User: How does this starting minibinder sit on its target, a small heat shock protein from Sulfurihydrogenibium?

Target: MLSFEKPPIDILEDEEKYIVIIDLPGCKREDIEITGDEKTLKIRALKSINLPGKYILMERFTGIVKRSIRFSQYIDISKGKAVYENGCLVIYIPKAKNQFIIDTICKISIF

Starting design: NQEERLLLEKEYEAEMAKIRAIKRKKERKFKKNGGKGKEKIVAQGRAEKKKHVEHADMLLDQIVAFKILERRYAKRLAAQ

The two are predicted to dock like this:
Amino acid sequence: MLSFEKPPIDILEDEEKYIVIIDLPGCKREDIEITGDEKTLKIRALKSINLPGKYILMERFTGIVKRSIRFSQYIDISKGKAVYENGCLVIYIPKAKNQFIIDTICKISIF
Amino acid sequence: NQEERLLLEKEYEAEMAKIRAIKRKKERKFKKNGGKGKEKIVAQGRAEKKKHVEHADMLLDQIVAFKILERRYAKRLAAQ
């Protein structure tokens, strides 16, 4: 049975948006997927090593990283943006202007 | 294998299509009601899509698991 790691997260909030800050070292940008709808945000990523050689000590986690967040206020996931730099994922998600939104599951593009 | 991952991705897109159909249906109902009853219509739409969202999430988990297995296999081949 596959297990996964929950990455550490900080969440910042102002009147207009949420900012989610996630430690995701050891991932390639193309291996990170951010999805969500009108209330939730889900992050999935693969931590892997892309260097040759045989392990002689293996203490770092490799495998699936997963985190789910449910916000207290409705969000506009379709306008979300993310940046992945230096092993840190930062997601900017506007709060919904209208709480009567039925969104699909949307992907957030990562820069 | 890659064939099984592609089947899961097709199934994921089918669930996404169902969710999009629910959204379109409720948006039309908003227009017909002149914006009245928004809270009830939204609640019904969110409830209707819930099992499709849960299924899509489970499919995404399986797709990611196949990607990790594919990468571990490729790494073992490169090490030979």
């Amino acid at each position: 049975m596959l297990s996964f790691e929950k990455p550490p997260i900080d969440i910042l909030e102002d009147e207009e948006k949420y900012i989610v800050i996630i430690d995701l070292p050891g991932c390639k940008r193309e291996d990170i997927e951010i999805t969500g709808d009108e209330k939730t945000l889900k992050i999935r990523a693969l931590k892997s090593i892309n260097l040759p050689g045989k392990y002689i000590l293996m203490e770092r986690f490799t495998g699936i990283v997963k985190r789910s967040i449910r916000f207290s206020q409705y969000i506009d996931i379709s306008k979300g943006k993310a940046v992945y730099e230096n092993g840190c994922l930062v997601i900017y998600i506007p709060k919904a202007k209208n709480q009567f939104i039925i969104d699909t599951i949307c992907k957030i593009s990562i820069f | 294998n890659q064939e099984e991952r592609l089947l899961l991705e097709k199934e994921y897109e089918a669930e996404m299509a169902k969710i999009r159909a629910i959204k379109r249906k409720k948006e039309r109902k908003f227009k017909k009601n002149g914006g009245k009853g928004k809270e009830k219509i939204v609640a019904q739409g969110r409830a209707e899509k819930k099992k499709h969202v849960e299924h899509a999430d489970m499919l995404l988990d399986q797709i990611v698991a196949f990607k990790i297995l594919e990468r571990r296999y490729a790494k073992r081949l490169a090490a030979q």

Model: The structures and binding effects here are a prediction model's estimates, not measurements. Both binder helices meet the target loop running from Phe100 to Ile105. The second helix also reaches across the target's strands, pairing charges along the way: binder Arg46 and Lys49 with target Glu38, binder Asp57 and Asp61 with target Arg44, and binder Arg71 with target Asp31. This design is our first reference, meaning the best so far, on which each new design is built and against which it is judged.

User: Which way does affinity move with lysine in place of the binder's Ile19 and phenylalanine in place of its Ile68?

Model: Sharply downward, in the prediction. Ile19 rests on target Thr104 and Ile105, and Ile68 on target Leu46 and Gly63. The mutant has no reliable placement. Added charge or added bulk could be responsible.

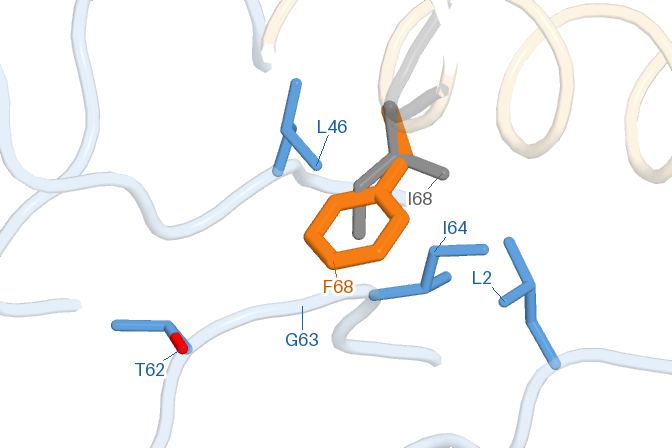
Phenylalanine in place of Ile68 near target Leu46 and Gly63, with the old side chain gray, the new one orange and target residues blue. Here and below, any dashes link polar atoms that lie close in one sampled model; a bond that most other predictions lack is treated as absent in the text.

User: Would I regret ordering isoleucine in place of Phe30 with leucine in place of Glu39?

Model: No, predicted binding improves. Position 30 gives up a glancing touch on target Phe100, while Leu39 settles against that ring, where glutamate had no lasting contact. Binder Arg72 also gains a hydrogen bond to the backbone of target Thr62. A nonpolar neighbor plausibly suits Phe100, though neither mutation is tested alone. Both enter the reference.

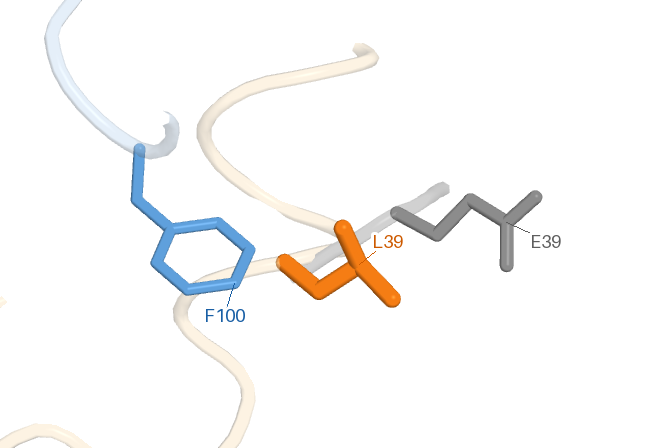
Leucine in place of Glu39, beside target Phe100.

User: Does asparagine in place of Arg72 help or hurt?

Model: It hurts predicted binding badly. Arginine reaches the backbone of target Thr62, and asparagine may be too short to do so, though there is no dependable complex to confirm that.

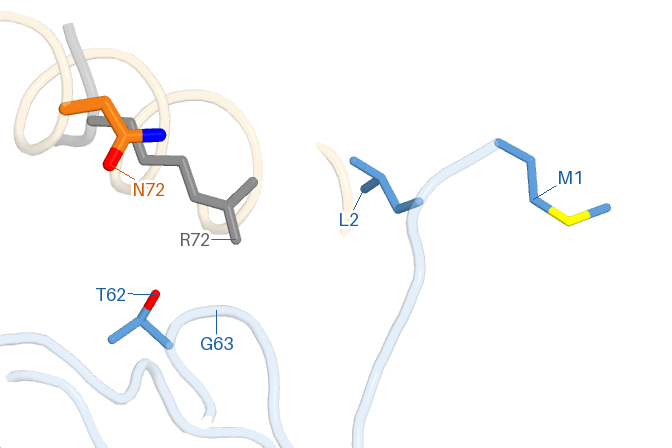
Asparagine in place of Arg72, near target Leu2 and Thr62.

User: Where does affinity go with isoleucine in place of Leu69?

Model: Far down, as modelled. Leucine lies against target Leu2, and the mutant's position is uncertain. Isoleucine branches closer to the backbone, which may fit this helical site poorly.

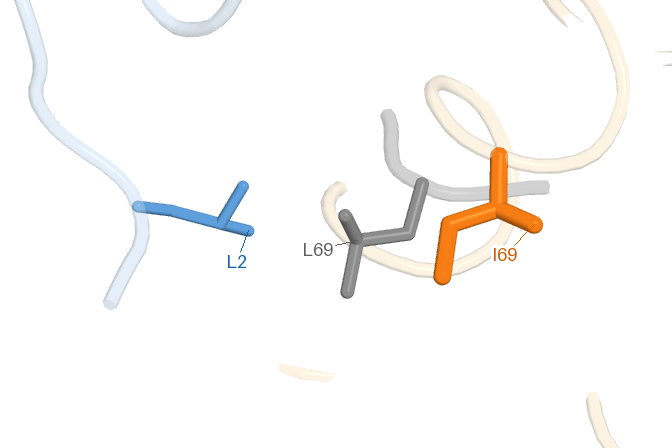
Isoleucine in place of Leu69, beside target Leu2.

User: Is isoleucine's isomer leucine, in place of Ile63, something I'd regret?

Model: Probably; computed binding gets much worse. Binder Ile63 has no persistent target contact, yet the mutant fails to dock convincingly. The contacts don't explain this.

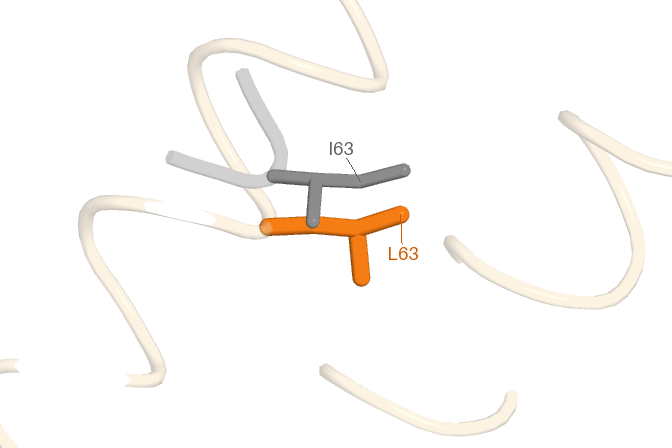
Leucine in place of Ile63, with no target residue near enough to draw.

User: Do glutamate in place of Asp57 and leucine in place of Lys67 help or hurt?

Model: They are predicted to hurt greatly. Asp57 forms salt bridges with target Lys42 and Arg44, and Lys67 leans on target Leu46. No trustworthy arrangement emerges for the pair. Glutamate keeps the charge but may carry it too far out, or the loss of lysine may matter.

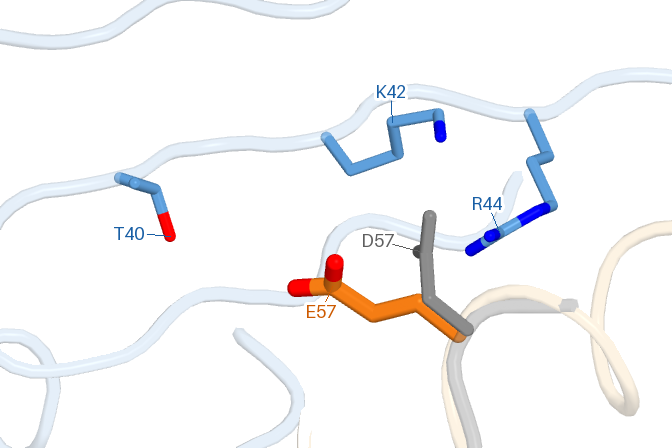
Glutamate in place of Asp57 near target Lys42 and Arg44, with the variant overlaid on the earlier design's pose.

User: Which direction does affinity take with arginine in place of Lys23?

Model: Steeply downward, by prediction. Lysine touches target Ile102 and hydrogen-bonds to its backbone. Arginine still touches Ile102 and reaches target Cys106, but bonds to Thr104 instead. Despite some gains elsewhere, binder Arg46 loses its salt bridge to target Glu38, so the rearrangement may cost more than it brings.

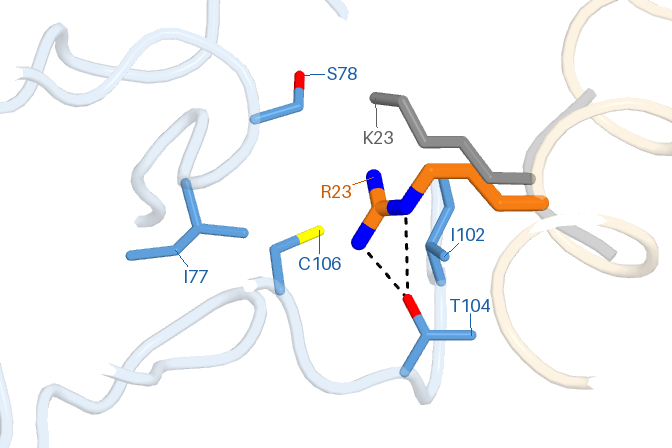
Arginine in place of Lys23 near target Ile102, Thr104 and Cys106, with the old binder overlaid on the new pose.

User: Would I regret arginine in place of Lys38 plus methionine in place of Ala79?

Model: Probably; expected binding is far weaker. Lys38 lies against target Phe100, while Ala79 only grazes target Lys54. Both replacements are larger, but without a credible bound structure the cause stays open.

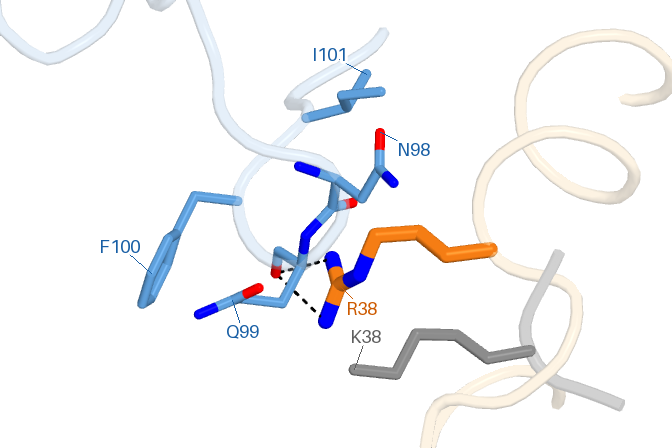
Arginine in place of Lys38, near target Gln99 and Phe100.

User: Do asparagine in place of Arg46 and alanine in place of Lys49 help or hurt?

Model: They hurt modelled binding severely. Between them, the original residues pair with target Asp37 and Glu38 and hydrogen-bond to target Tyr74 and the backbone of Gln99, Ile101 and Asp103. Asn46 merely touches target Ile102, and Ala49 holds nothing consistently. This acidic patch seems to need long, positive side chains.

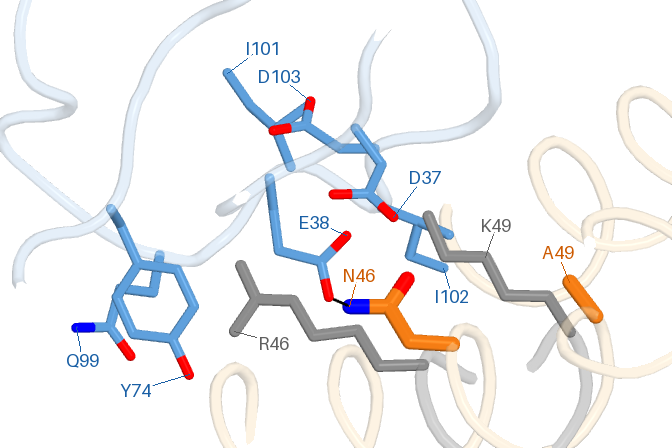
Asparagine in place of Arg46 and alanine in place of Lys49, near target Asp37, Glu38 and Tyr74.

User: How does affinity move with threonine in place of Asp57?

Model: Its predicted value falls a long way. Neutral threonine cannot reproduce the salt bridges to target Lys42 and Arg44, and the binder finds no clear seat. Since the glutamate design also fares poorly, both charge and length may matter here.

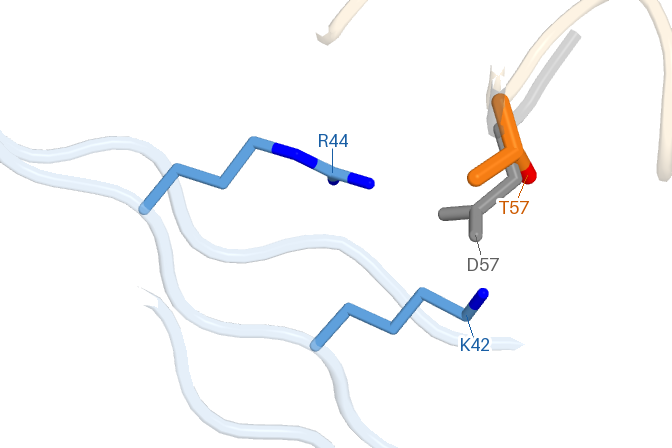
Threonine in place of Asp57, near target Lys42 and Arg44.

User: Would I be sorry to order isoleucine in place of Leu39 with lysine in place of Arg71?

Model: Probably; predicted binding is much poorer. Leu39 contacts target Phe100, and Arg71 pairs with target Asp31, although it sits near the target's positive Lys28. The new contacts cannot be read reliably. Both mutations preserve chemical class, which suggests that shape or reach matters at one site or both.

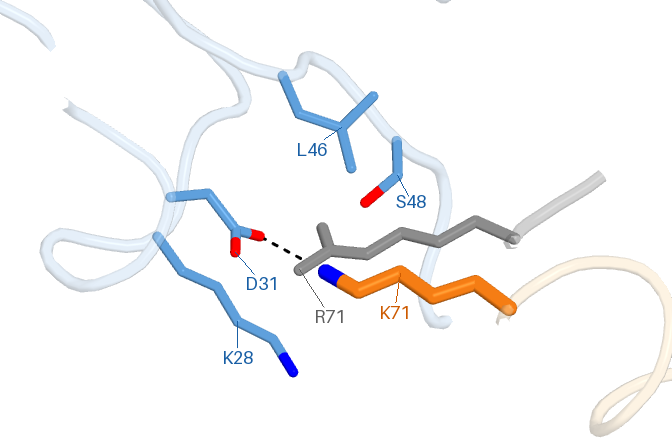
Lysine in place of Arg71, near target Lys28 and Asp31.

User: Do tyrosine in place of Lys26 and leucine in place of Ile68 help or hurt?

Model: They help predicted binding greatly. Tyr26 only brushes target Ile102, which lysine contacted more fully. Leu68 keeps target Leu46, Gly63 and Ile64 but leaves Leu2. Elsewhere, binder Lys23 shifts onto target Asp103 and Thr104, and binder Leu39 gains target Gln99. Leucine may suit the helix better, but the contacts don't clearly explain the gain or assign it to either mutation. Both join the reference.

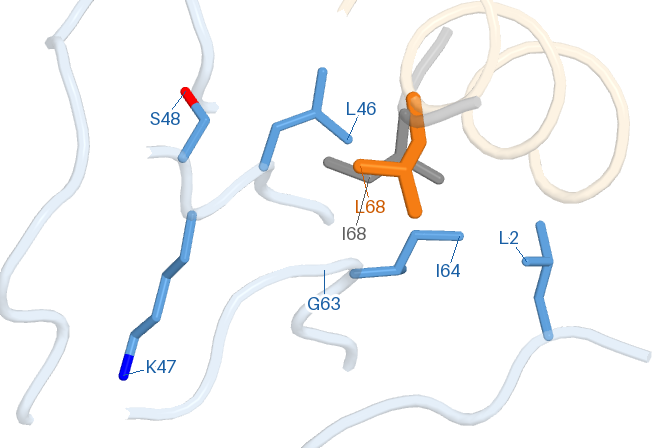
Leucine in place of Ile68, near target Leu46, Gly63 and Ile64.

User: Which way does affinity go with tyrosine in place of Arg71 and serine in place of Arg72?

Model: Downward, as computed. Arg71 bridges to target Asp31 and hydrogen-bonds to target Ser48. Tyrosine instead rests on Ser48 and bonds to the backbone of target Ile49, while serine drops the bond to target Thr62. The new contacts apparently don't repay those losses.

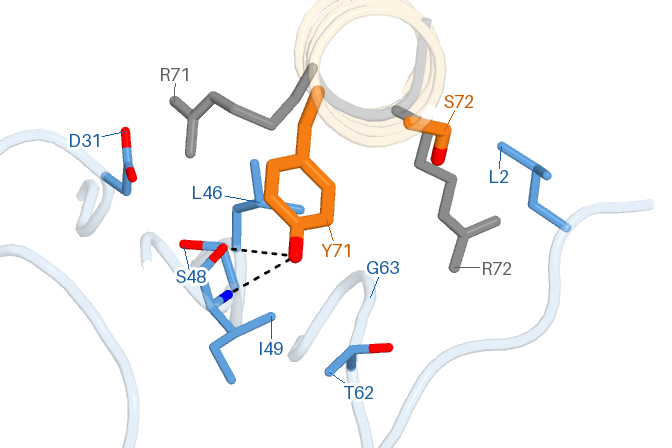
Tyrosine in place of Arg71 and serine in place of Arg72, near target Asp31, Ser48 and Thr62.

User: Is tyrosine in place of Gly45 an order I'd regret?

Model: Not really; predicted binding is about unchanged. Glycine scarcely reaches target Ile102, whereas tyrosine lies against it and bonds to the backbone of target Asp103. Binder Lys23, however, loses its bond to Ile102, so the effects may cancel. The reference keeps glycine.

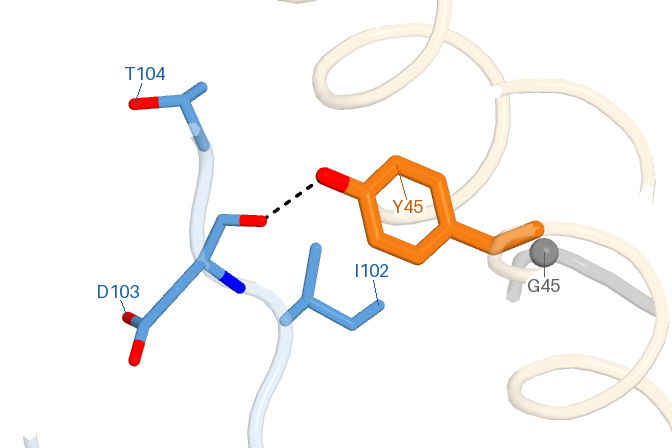
Tyrosine in place of Gly45, near target Ile102 and Asp103.

User: Does tryptophan in place of Tyr12 help or hurt?

Model: Neither, to judge by the prediction. A faint touch on target Ile105 gives way to contact with target Lys107, seemingly too peripheral to matter much. Tyr12 stays.

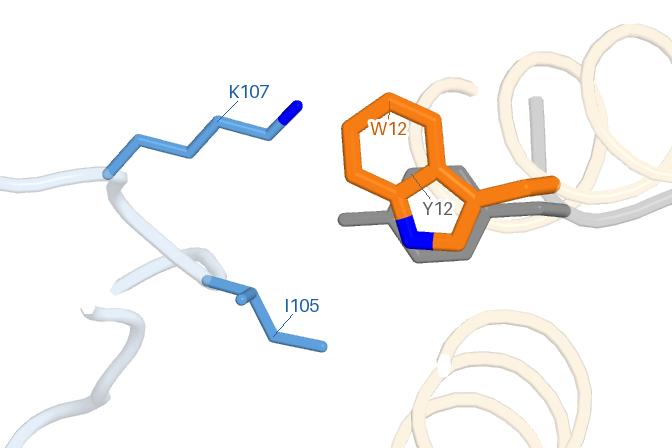
Tryptophan in place of Tyr12, near target Ile105 and Lys107.

User: Where does affinity head with glutamate in place of both Lys23 and Arg71?

Model: Far lower, in the model. Glu23 loses lysine's bond to the target Ile102 backbone and sits near target Asp103. Glu71 still bonds to target Ser48 but faces Asp31, arginine's former salt-bridge partner. Repulsion between acids is a likely cause at either site.

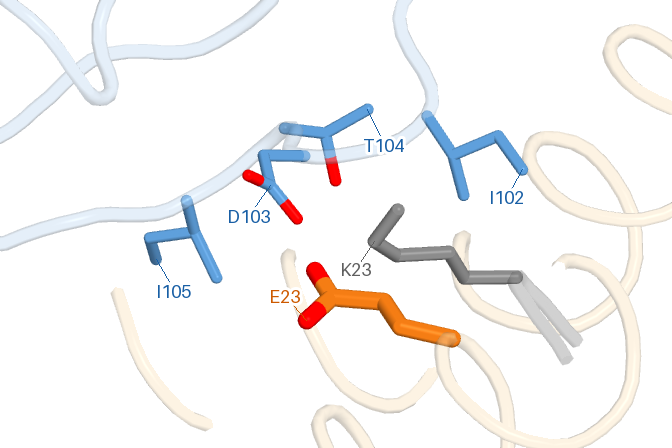
Glutamate in place of Lys23, near target Ile102 and Asp103.

User: Would I regret glutamine in place of Arg20 with lysine in place of Arg46?

Model: Probably; predicted binding gets worse. Gln20 keeps the contact with target Thr104. Lys46 bonds to target Tyr74 and touches Glu38, but lacks arginine's salt bridge and its bonds to the target backbone at Gln99 and Ile101. Arginine's broad tip probably serves several partners better than lysine's amine can.

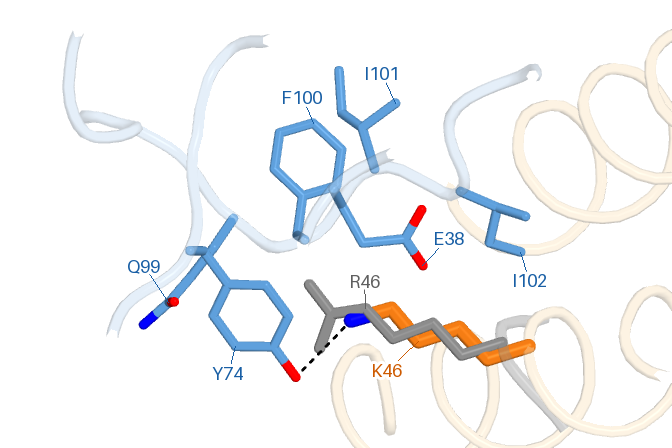
Lysine in place of Arg46, near target Glu38, Tyr74 and Ile101.

User: Does alanine in place of Val42 help or hurt?

Model: It helps computed binding. Alanine touches target Phe100 and Ile102 just as valine does. Around it, binder Tyr26, Ile30 and Arg46 gain close contact with target Ile102, Phe100 and Glu38, respectively. The smaller side chain may let the loop nestle closer. Ala42 enters the reference.

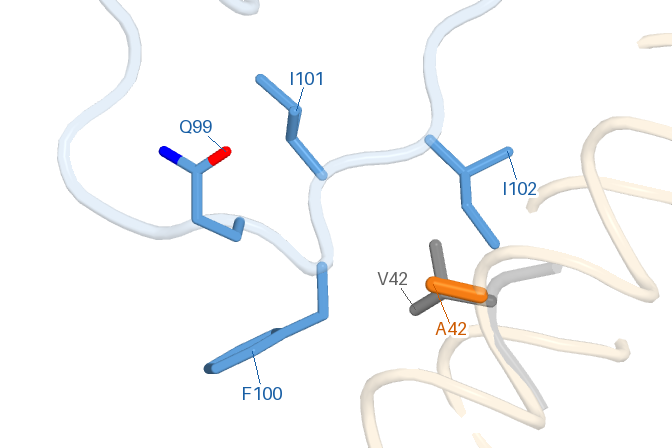
Alanine in place of Val42, near target Phe100 and Ile102.

User: Which way does affinity move with glutamate in place of Arg20 and methionine in place of Leu69?

Model: Hardly anywhere, by prediction. Glu20 still meets target Thor104, Met69 lets go of target Leu2, and binder Lys23 loses its bond to target Ile102. The Leu2 contact thus looks dispensable here, so isoleucine's earlier trouble at 69 may lie in its shape. Neither mutation is kept.

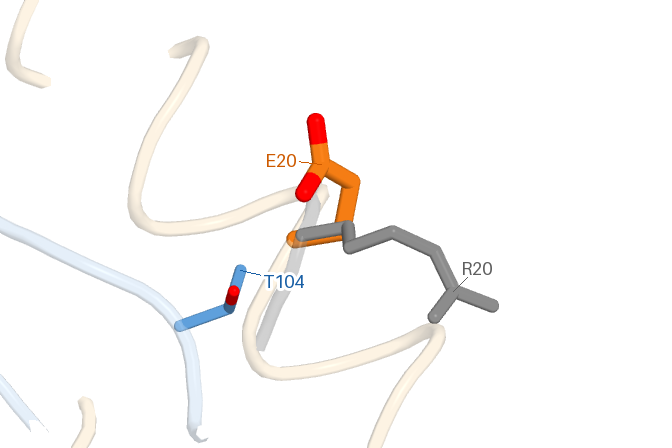
Glutamate in place of Arg20, beside target Thr104.

User: Which design comes out best overall?

Model: The one carrying Tyr26, Ile30, Leu39, Ala42 and Leu68. It has a confidently modelled interface and is predicted to bind far better than the start.

Its sequence: NQEERLLLEKEYEAEMAKIRAIKRKYERKIKKNGGKGKLKIAAQGRAEKKKHVEHADMLLDQIVAFKLLERRYAKRLAAQ

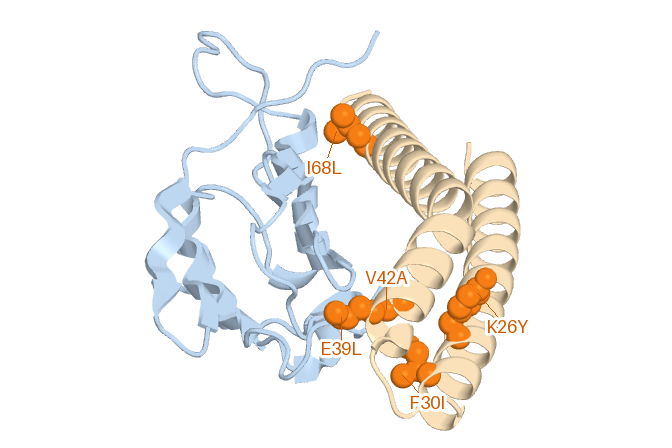
The whole final complex, with the target pale blue, the binder pale orange and side chains that differ from the start as orange spheres.

User: What does this target want from a binder?

Model: The predictions favor matched charges along the binder's second helix: Arg46 and Lys49 for the target's Asp37 and Glu38 patch, Asp57 and Asp61 for its Lys42, Arg44 and Lys66 patch, and Arg71 for its Asp31. They also favor keeping lysine at binder position 23, beside the target loop, and arginine at 72.

For nonpolar contacts, they favor a small alanine at binder position 42, with Tyr26, Ile30 and Leu39 gathered around target Gln99 to Ile102. Binder Met16, Ile19 and Val53 cover target Ile105, while binder Val64 and Leu68 cover target Leu46 and Ile64. Of the retained mutations, only Ala42 shows its benefit alone.

The predictions argue against placing acids beside target Asp31 or Asp103, shortening the binder's key basic residues, or replacing its Asp57. Similar side chains are not automatically safe, as arginine at 23, leucine at 63 and isoleucine at 69 show, and larger aromatic residues at binder positions 12 and 45 bring no clear predicted gain.